Engineer: The target is an N-acetyltransferase from Bacillota, possibly one domain of it, with this sequence: MLSINDLPGYEQVPREHRDYQIDWLHPDDIEQIVALETGFFPEPLTITKLTQLIQEPHTCYIVVRDGKQVIGYIGFQYFLAAAHTISMAVHAGYRREALATVIQKTADAVAKKHGARWFTGEVRVSNEPQLRFLRGLGWHEIGRCENFFKNGEDAIVVWNWL

The starting minibinder is: MSEEEKKILEDIQIILTVIYFLIKKGLLDNSKKAELKHPGHDIEIIKEGNIIKIKIKGENTEIEIELK

Predicted structure:
């Protein structure tokens, strides 16, 4: 379990929301995460799939809560020297870029403690807000996969050094 | 190990790891093509039927891998 004092983005949470809790995913969070997935993604994770993922080795889910409400999360897996994003989202009612930055930097720190030296992911070509967010964090767009998603959309392969 | 040898091993690890996660995320579900650019290497991955072809081309390196 990570201590909140070990999380590198803790001080960057907006001051009016500094009572947010950053923690590992608890099974009670699953329904809320799936609800966020459904609101943001054409191919959301299901309750069944998320339940399976959190039991896989080398898989981490980090959540941010405002009280009992999940307001953001990231799931990732690590293998050899890489970490790889499963999915991430921030609740639409919150300051998305600041909270997303805290979430990503927390995941970077956790992955680094597990030996990761870089972080990778795939972003829909239509998801310009996510591409802009990652570029702002110094991520690189290193490739493209044709028809990667079920609806036929291409993915941009993204990557950053840790 | 020399600094050059460390860089080569790091590049190989990056390439293999990115390919691994792309495969795990379904790169190979249909006749998909992926192109990756990493400093010094151009990488092309093509699935044709049940055969996966990976071409890695650098300044002095050309590797072709075929998987079933």
């Amino acid at each position: 379990m990570l201590s909140i004092n070990d999380l590198p983005g803790y001080e960057q949470v907006p001051r009016e929301h500094r009572d947010y809790q950053i923690d590992w995913l608890h099974p009670d969070d699953i329904e809320q995460i799936v609800a966020l997935e459904t609101g943001f993604f054409p191919e959301p994770l299901t309750i069944t799939k998320l339940t399976q993922l959190i039991q896989e080795p080398h898989t981490c889910y980090i959540v941010v809560r405002d009280g009992k409400q999940v307001i953001g999360y990231i799931g990732f897996q690590y293998f050899l020297a890489a970490a790889h994003t499963i999915s991430m989202a921030v609740h639409a009612g919150y300051r998305r870029e600041a909270l997303a930055t805290v979430i990503q930097k927390t995941a970077d720190a956790v992955a680094k403690k597990h030996g990761a030296r870089w972080f990778t992911g795939e972003v829909r070509v239509s998801n310009e807000p996510q591409l802009r967010f990652l570029r702002g964090l110094g991520w690189h767009e290193i490739g493209r996969c044709e028809n990667f998603f079920k609806n036929g959309e291409d993915a941009i392969v993204v990557w950053n050094w840790l | 190990m020399s600094e050059e040898e460390k860089k080569i091993l790091e590049d190989i690890q990056i390439i293999l790891t990115v390919i691994y996660f792309l495969i795990k995320k379904g790169l190979l579900d249909n006749s998909k093509k992926a192109e990756l650019k990493h400093p010094g290497h151009d990488i092309e991955i093509i699935k044709e039927g049940n055969i996966i072809k990976i071409k890695i081309k650098g300044e002095n390196t050309e590797i072709e891998i075929e998987l079933k």

Analyst: All structures and binding changes here are computed predictions, not measurements.

Engineer: What comes of changing the binder's isoleucine 14 to arginine, in the first helix?

Analyst: Predicted binding is about the same, so the starting design remains the incumbent. Like isoleucine, arginine lies against the target's Trp118, Trp159 and Trp161. Its long, flexible chain can probably stand in for a hydrophobic group on these rings.

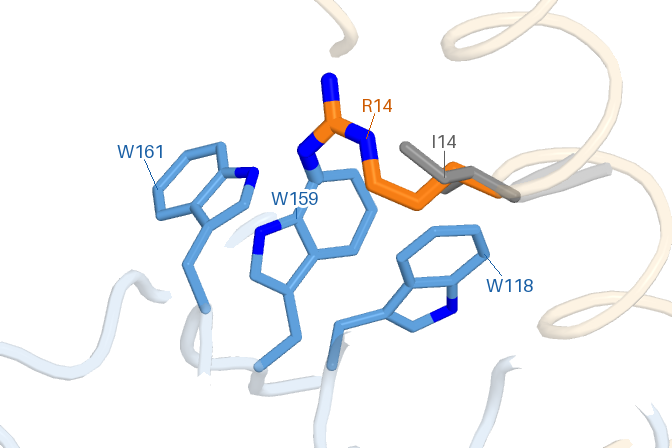
Isoleucine 14 to arginine beside the target's Trp118, Trp159 and Trp161, with the old side chain gray, the new one orange and target residues blue. The close-ups each come from a single predicted structure, whose polar contacts are dashed; the text goes by what most predictions agree on, which may be fewer bonds.

Engineer: And phenylalanine 21 to glutamate, further along that helix?

Analyst: That mutant is a poorer predicted binder and is dropped. The phenylalanine rests against the target's Gln77, Phe79 and His84. With glutamate the complex cannot be placed reliably, so the new contacts are unknown, but a charge plausibly makes a bad substitute for a ring on this aromatic patch.

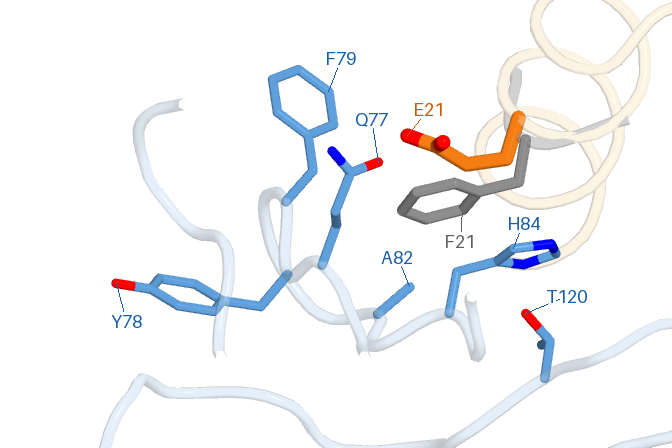
Phenylalanine 21 to glutamate, with target residues including Gln77, Phe79 and His84.

Engineer: What about glutamate 35 to aspartate, in the binder's first strand?

Analyst: Predicted binding is weaker, and the incumbent stays. Glu35 makes a backbone hydrogen bond with the target's Arg144, while the mutant's binding mode is uncertain. Aspartate generally suits strands less well, so it may unsettle the pairing.

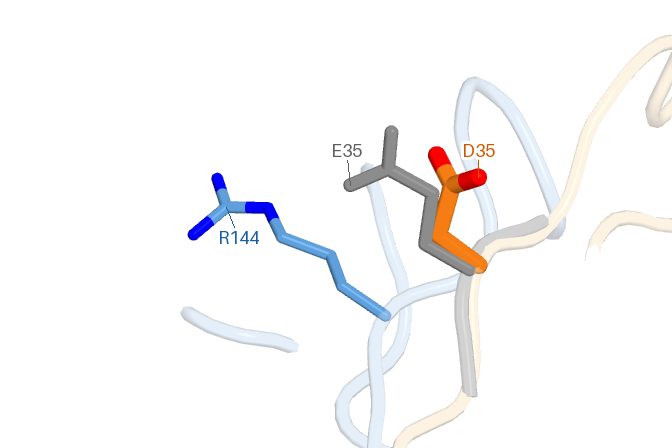
Glutamate 35 to aspartate, with the target's Arg144.

Engineer: How does valine 18 to isoleucine fare in the first helix?

Analyst: It is a better predicted binder and becomes the incumbent. Valine only grazes the target's Thr120 and Val157, whereas isoleucine reaches Trp159. The binder's Thr17 also gains contact with the target's Leu80 and a hydrogen bond to Trp118. The extra carbon seems to fill a small gap.

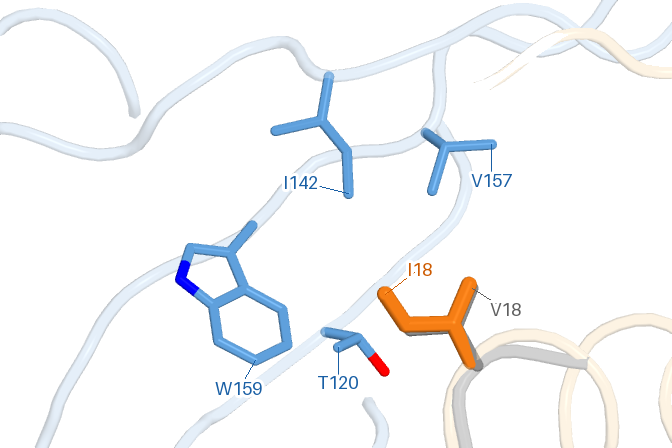
Valine 18 to isoleucine among the target's Thr120, Ile142, Val157 and Trp159.

Engineer: What happens with lysine 33 to arginine, in the first strand?

Analyst: Predicted binding strengthens, and this edit is carried forward too. Both residues touch the target's Glu146 and bond to its backbone, but arginine adds a salt bridge to it. That may help in this pose, though one modelled salt bridge is a tentative explanation.

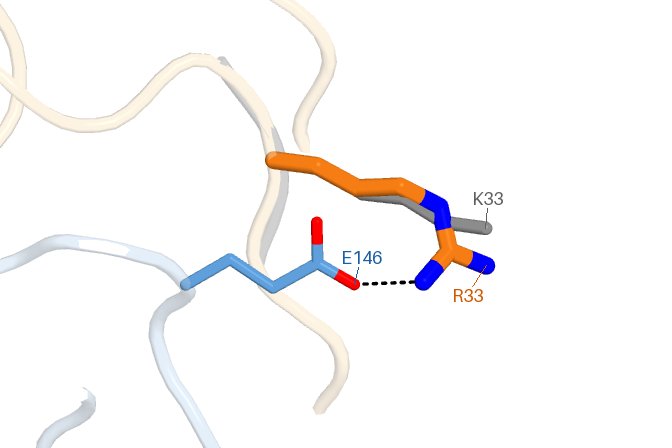
Lysine 33 to arginine, with the target's Glu146.

Engineer: And histidine 38 to phenylalanine, on the same strand?

Analyst: The mutant takes over as incumbent, with stronger predicted binding. Phenylalanine keeps histidine's contact with the target's Trp159 and adds Ile142, and a nonpolar ring likely suits these greasy neighbors better. The binder's Ile18 now meets the target's Thr120, although binder Arg33 loses its backbone bond and close fit with the target's Glu146.

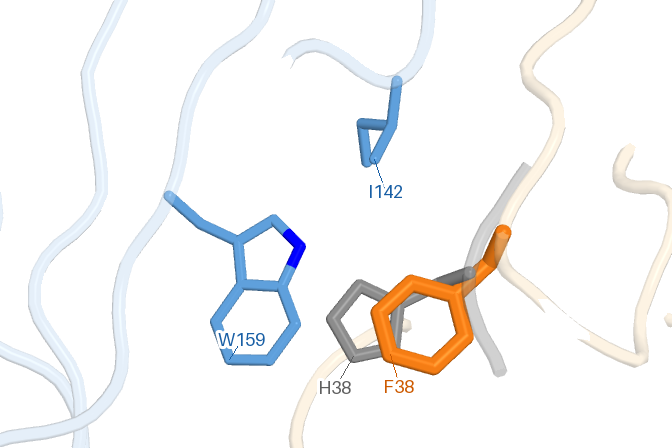
Histidine 38 to phenylalanine, with the target's Ile142 and Trp159.

Engineer: Back in the helix, what does isoleucine 14 to aspartate do?

Analyst: Predicted binding hardly moves, so isoleucine stays. Aspartate gives up the target's Trp159 and Trp161, but still touches Trp118, hydrogen-bonds to it and forms a salt bridge with Arg117. The polar gains appear to offset the lost hydrophobic contact.

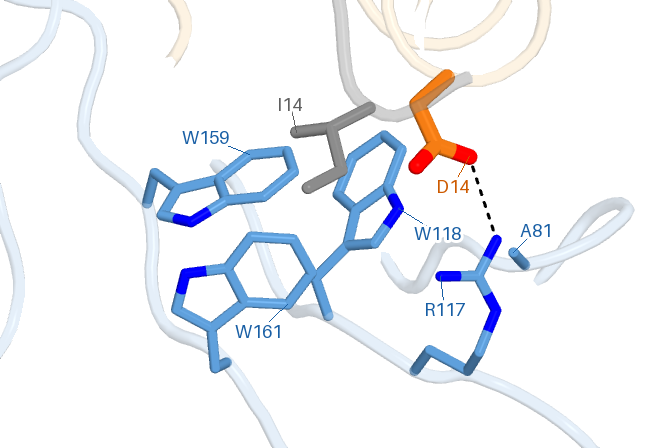
Isoleucine 14 to aspartate, with target residues including Arg117, Trp118, Trp159 and Trp161.

Engineer: What about tyrosine 20 to tryptophan, also in that helix?

Analyst: Predicted binding is far weaker, and the edit is discarded. Either ring leans on the target's Phe79, but the binder's Glu10 loses the target's Trp161, and binder Gln13 and Thr17 lose interactions with the target's Trp118. The larger ring may shift the whole helix.

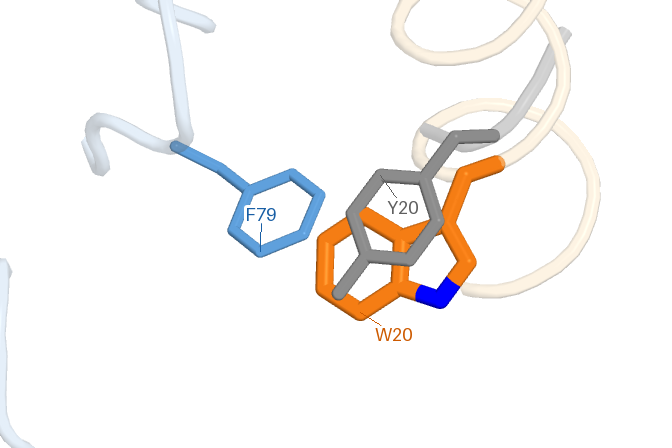
Tyrosine 20 to tryptophan, with the target's Phe79.

Engineer: And leucine 28 to alanine, near the end of the helix?

Analyst: This is a better predicted binder and the new incumbent. Neither residue has lasting contact with the target, so the effect is presumably indirect. The binder's Arg33 recovers its backbone bond and fit with the target's Glu146, and binder Lys25 now hydrogen-bonds to the target's His84 instead of just resting there. Meanwhile binder Leu27 leaves the target's Cys145 and Phe148.

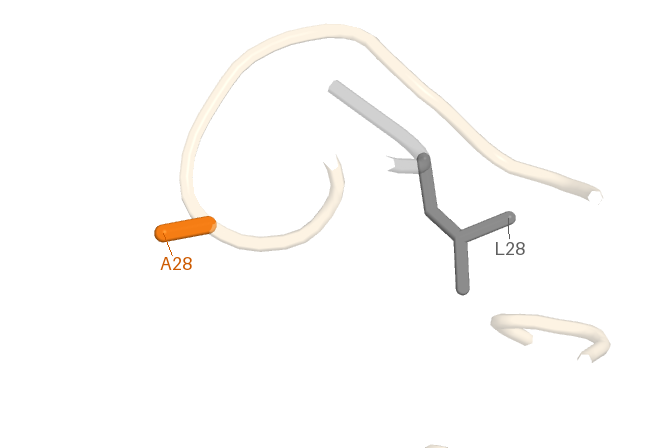
Leucine 28 to alanine, with the old binder laid onto the new pose and no target residue near enough to draw.

Engineer: In the strand, how does arginine 33 to isoleucine compare?

Analyst: It weakens predicted binding, so arginine stays. Isoleucine keeps the backbone bond to the target's Glu146 but loses the side-chain contact, and the binder's Ser31 and Lys25 lose their hydrogen bonds to the target's Glu146 and His84. A long, positive side chain probably suits this acidic neighbor better.

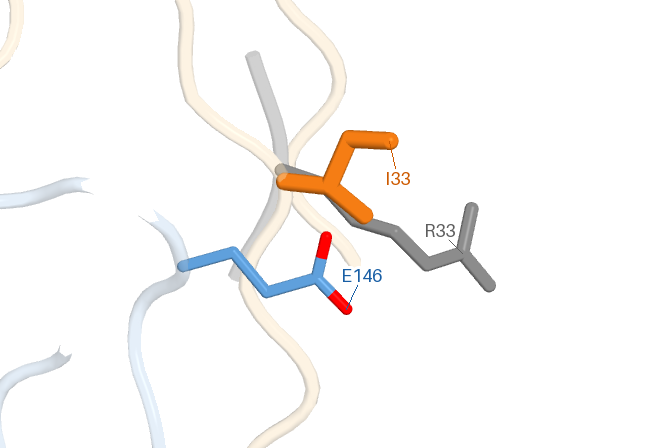
Arginine 33 to isoleucine, with the target's Glu146.

Engineer: And taking arginine 33 to lysine?

Analyst: Predicted binding is essentially unchanged, and the incumbent holds. Both residues touch the target's Glu146 and bond to its backbone, and neither shows a salt bridge in this background. Arginine's earlier advantage therefore seems to depend on the surrounding design.

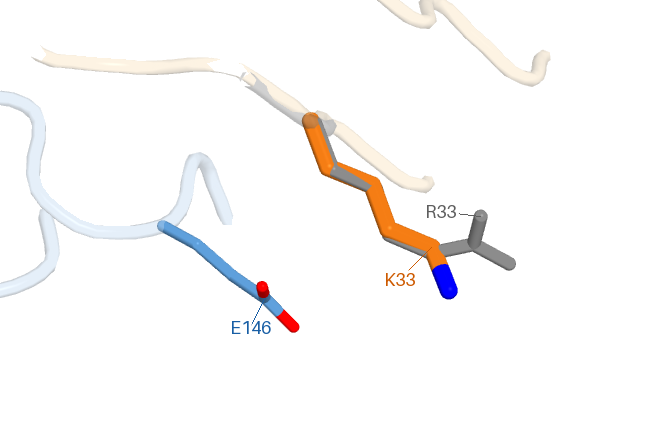
Arginine 33 to lysine, with the target's Glu146.

Engineer: What does tyrosine 20 to histidine do in the helix?

Analyst: It makes a comparable predicted binder, and tyrosine is retained. Histidine keeps the contact with the target's Phe79. Set beside the tryptophan result, this suggests that a single ring fits where a fused one is too bulky.

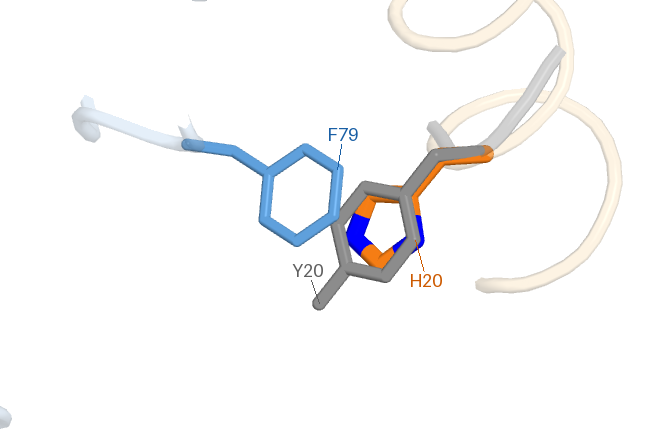
Tyrosine 20 to histidine, with the target's Phe79.

Engineer: What about glutamine 13 to methionine, earlier in the helix?

Analyst: Predicted binding stays level, so the edit is not kept. Both side chains lie against the target's Trp118. They are similar in length, which may matter more here than polarity.

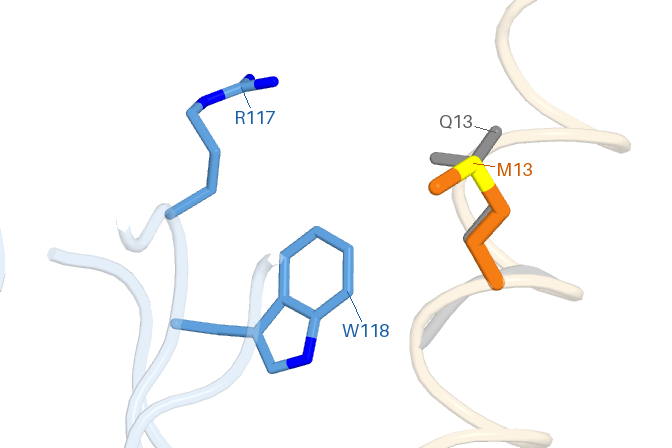
Glutamine 13 to methionine, with the target's Arg117 and Trp118.

Engineer: And lysine 32 to asparagine, in the loop before the strand?

Analyst: There is no appreciable change in predicted binding, and the incumbent stands. Either residue only brushes the target's Glu146, so the charge here seems to contribute little.

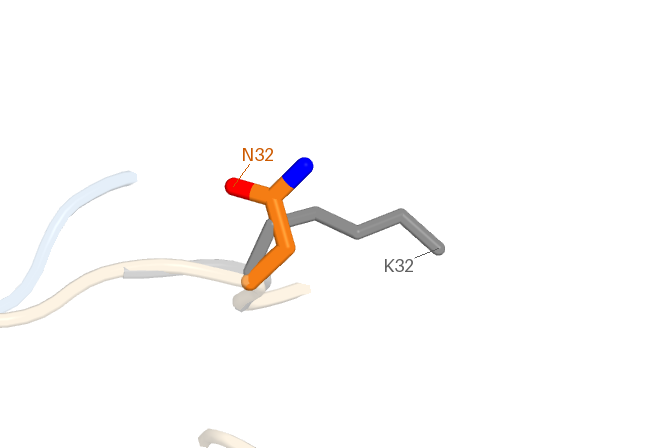
Lysine 32 to asparagine, with no target residue near enough to draw.

Engineer: Next door in the loop, how does serine 31 to valine fare?

Analyst: It is a poorer predicted binder and is set aside. Serine hydrogen-bonds to the backbone of the target's Glu146. Valine, lacking a hydroxyl, instead contacts Cys145 and Phe148, and the binder's Lys25 loses its hydrogen bond to the target's His84. The new hydrophobic contact apparently does not repay those losses.

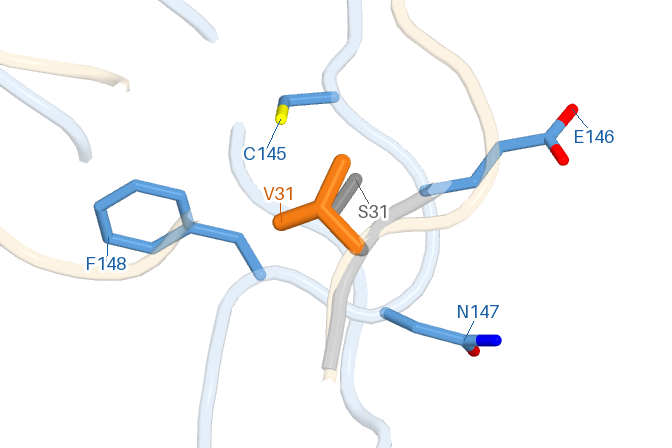
Serine 31 to valine, with the target's Cys145, Glu146, Asn147 and Phe148.

Engineer: What happens with isoleucine 18 to phenylalanine, in the helix?

Analyst: Predicted binding becomes much weaker, so isoleucine remains. The ring keeps the target's Trp159 but trades Thr120 for Val157. The binder's Glu10, Gln13 and Thr17 lose contact with the target's Trp161, Trp118 and Leu80, respectively. A space that suits isoleucine probably cannot take a ring without displacing the helix.

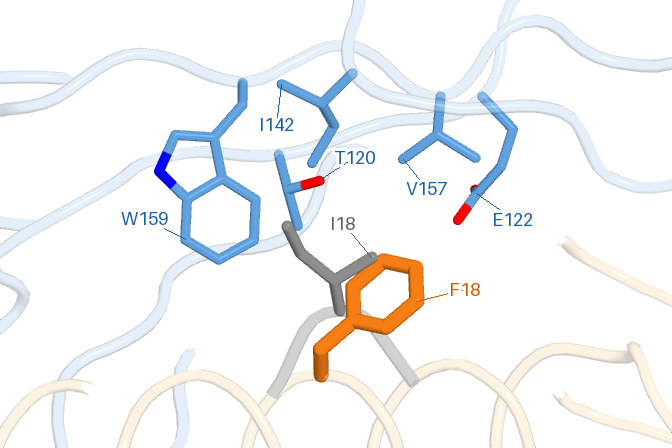
Isoleucine 18 to phenylalanine, with target residues including Thr120, Val157 and Trp159.

Engineer: And isoleucine 14 to tyrosine, a turn earlier?

Analyst: This mutant is a far poorer predicted binder and is not kept. Tyrosine touches the target's Trp118 and Trp161 but misses Trp159. The binder's Glu10 loses its salt bridge to the target's Arg117, and binder Ile18 leaves the target's Thr120. Since arginine and aspartate are tolerated, the likely trouble is the ring's rigid bulk.

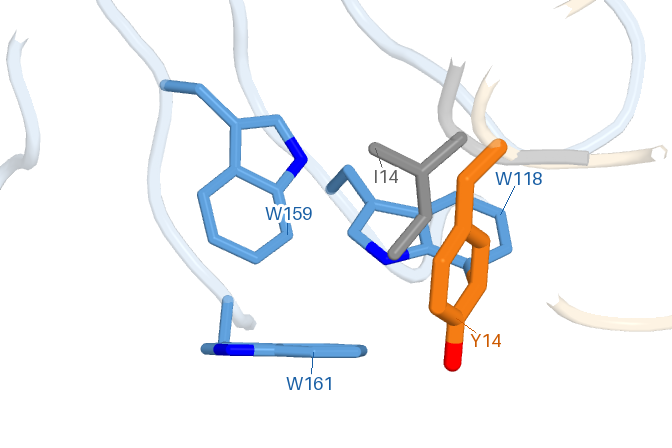
Isoleucine 14 to tyrosine, with the target's Trp118, Trp159 and Trp161.

Engineer: What about alanine 34 to serine, in the strand?

Analyst: Predicted binding is weaker, and alanine stays. Both touch the target's Cys145, but the binder's Arg33 loses side-chain contact with the target's Glu146, and binder Lys25 loses its hydrogen bond to the target's His84. A hydroxyl may be unwelcome in this nonpolar spot.

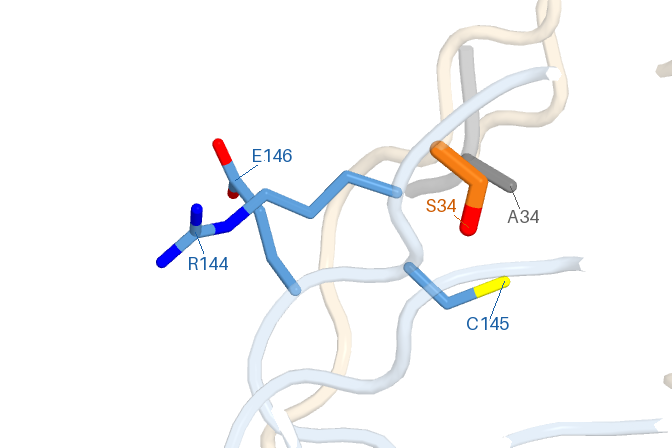
Alanine 34 to serine, with the target's Arg144, Cys145 and Glu146.

Engineer: Which design comes out best overall?

Analyst: The one combining valine 18 to isoleucine, leucine 28 to alanine, lysine 33 to arginine and histidine 38 to phenylalanine. Its predicted binding is far stronger than the starting design's, and its interface is modelled with confidence. Its sequence is: MSEEEKKILEDIQIILTIIYFLIKKGLADNSKRAELKFPGHDIEIIKEGNIIKIKIKGENTEIEIELK

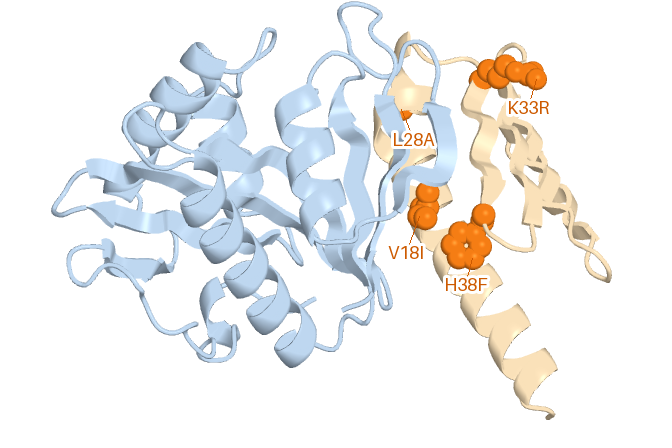
The whole final complex, with the target pale blue, the binder pale orange and side chains that differ from the start as orange spheres.

Engineer: So what does this target want from a binder?

Analyst: The predictions favor a helix lying across the target's aromatic residues, plus a strand paired with its backbone at Ile142, Arg144 and Glu146.

On the binder's helix, they favor isoleucine at 18 against the target's Thr120 and Trp159, phenylalanine at 21 against Phe79 and His84, and a single ring at 20 beside Phe79. Binder position 14 accepts isoleucine or a charged residue among the target's tryptophans, and alanine does better than leucine at 28, away from the target.

In the binder's loop and strand, they favor hydrogen-bonding serine at 31 and arginine or lysine at 33, both by the target's Glu146. They also favor alanine at 34 against its Cys145, glutamate over aspartate at 35, and phenylalanine at 38 against its Trp159.

The binder edits to avoid are glutamate at 21, branched hydrophobic residues at 31 or 33, and serine at 34. The largest predicted losses come from extra aromatic bulk along the helix: tyrosine at 14, phenylalanine at 18 and tryptophan at 20.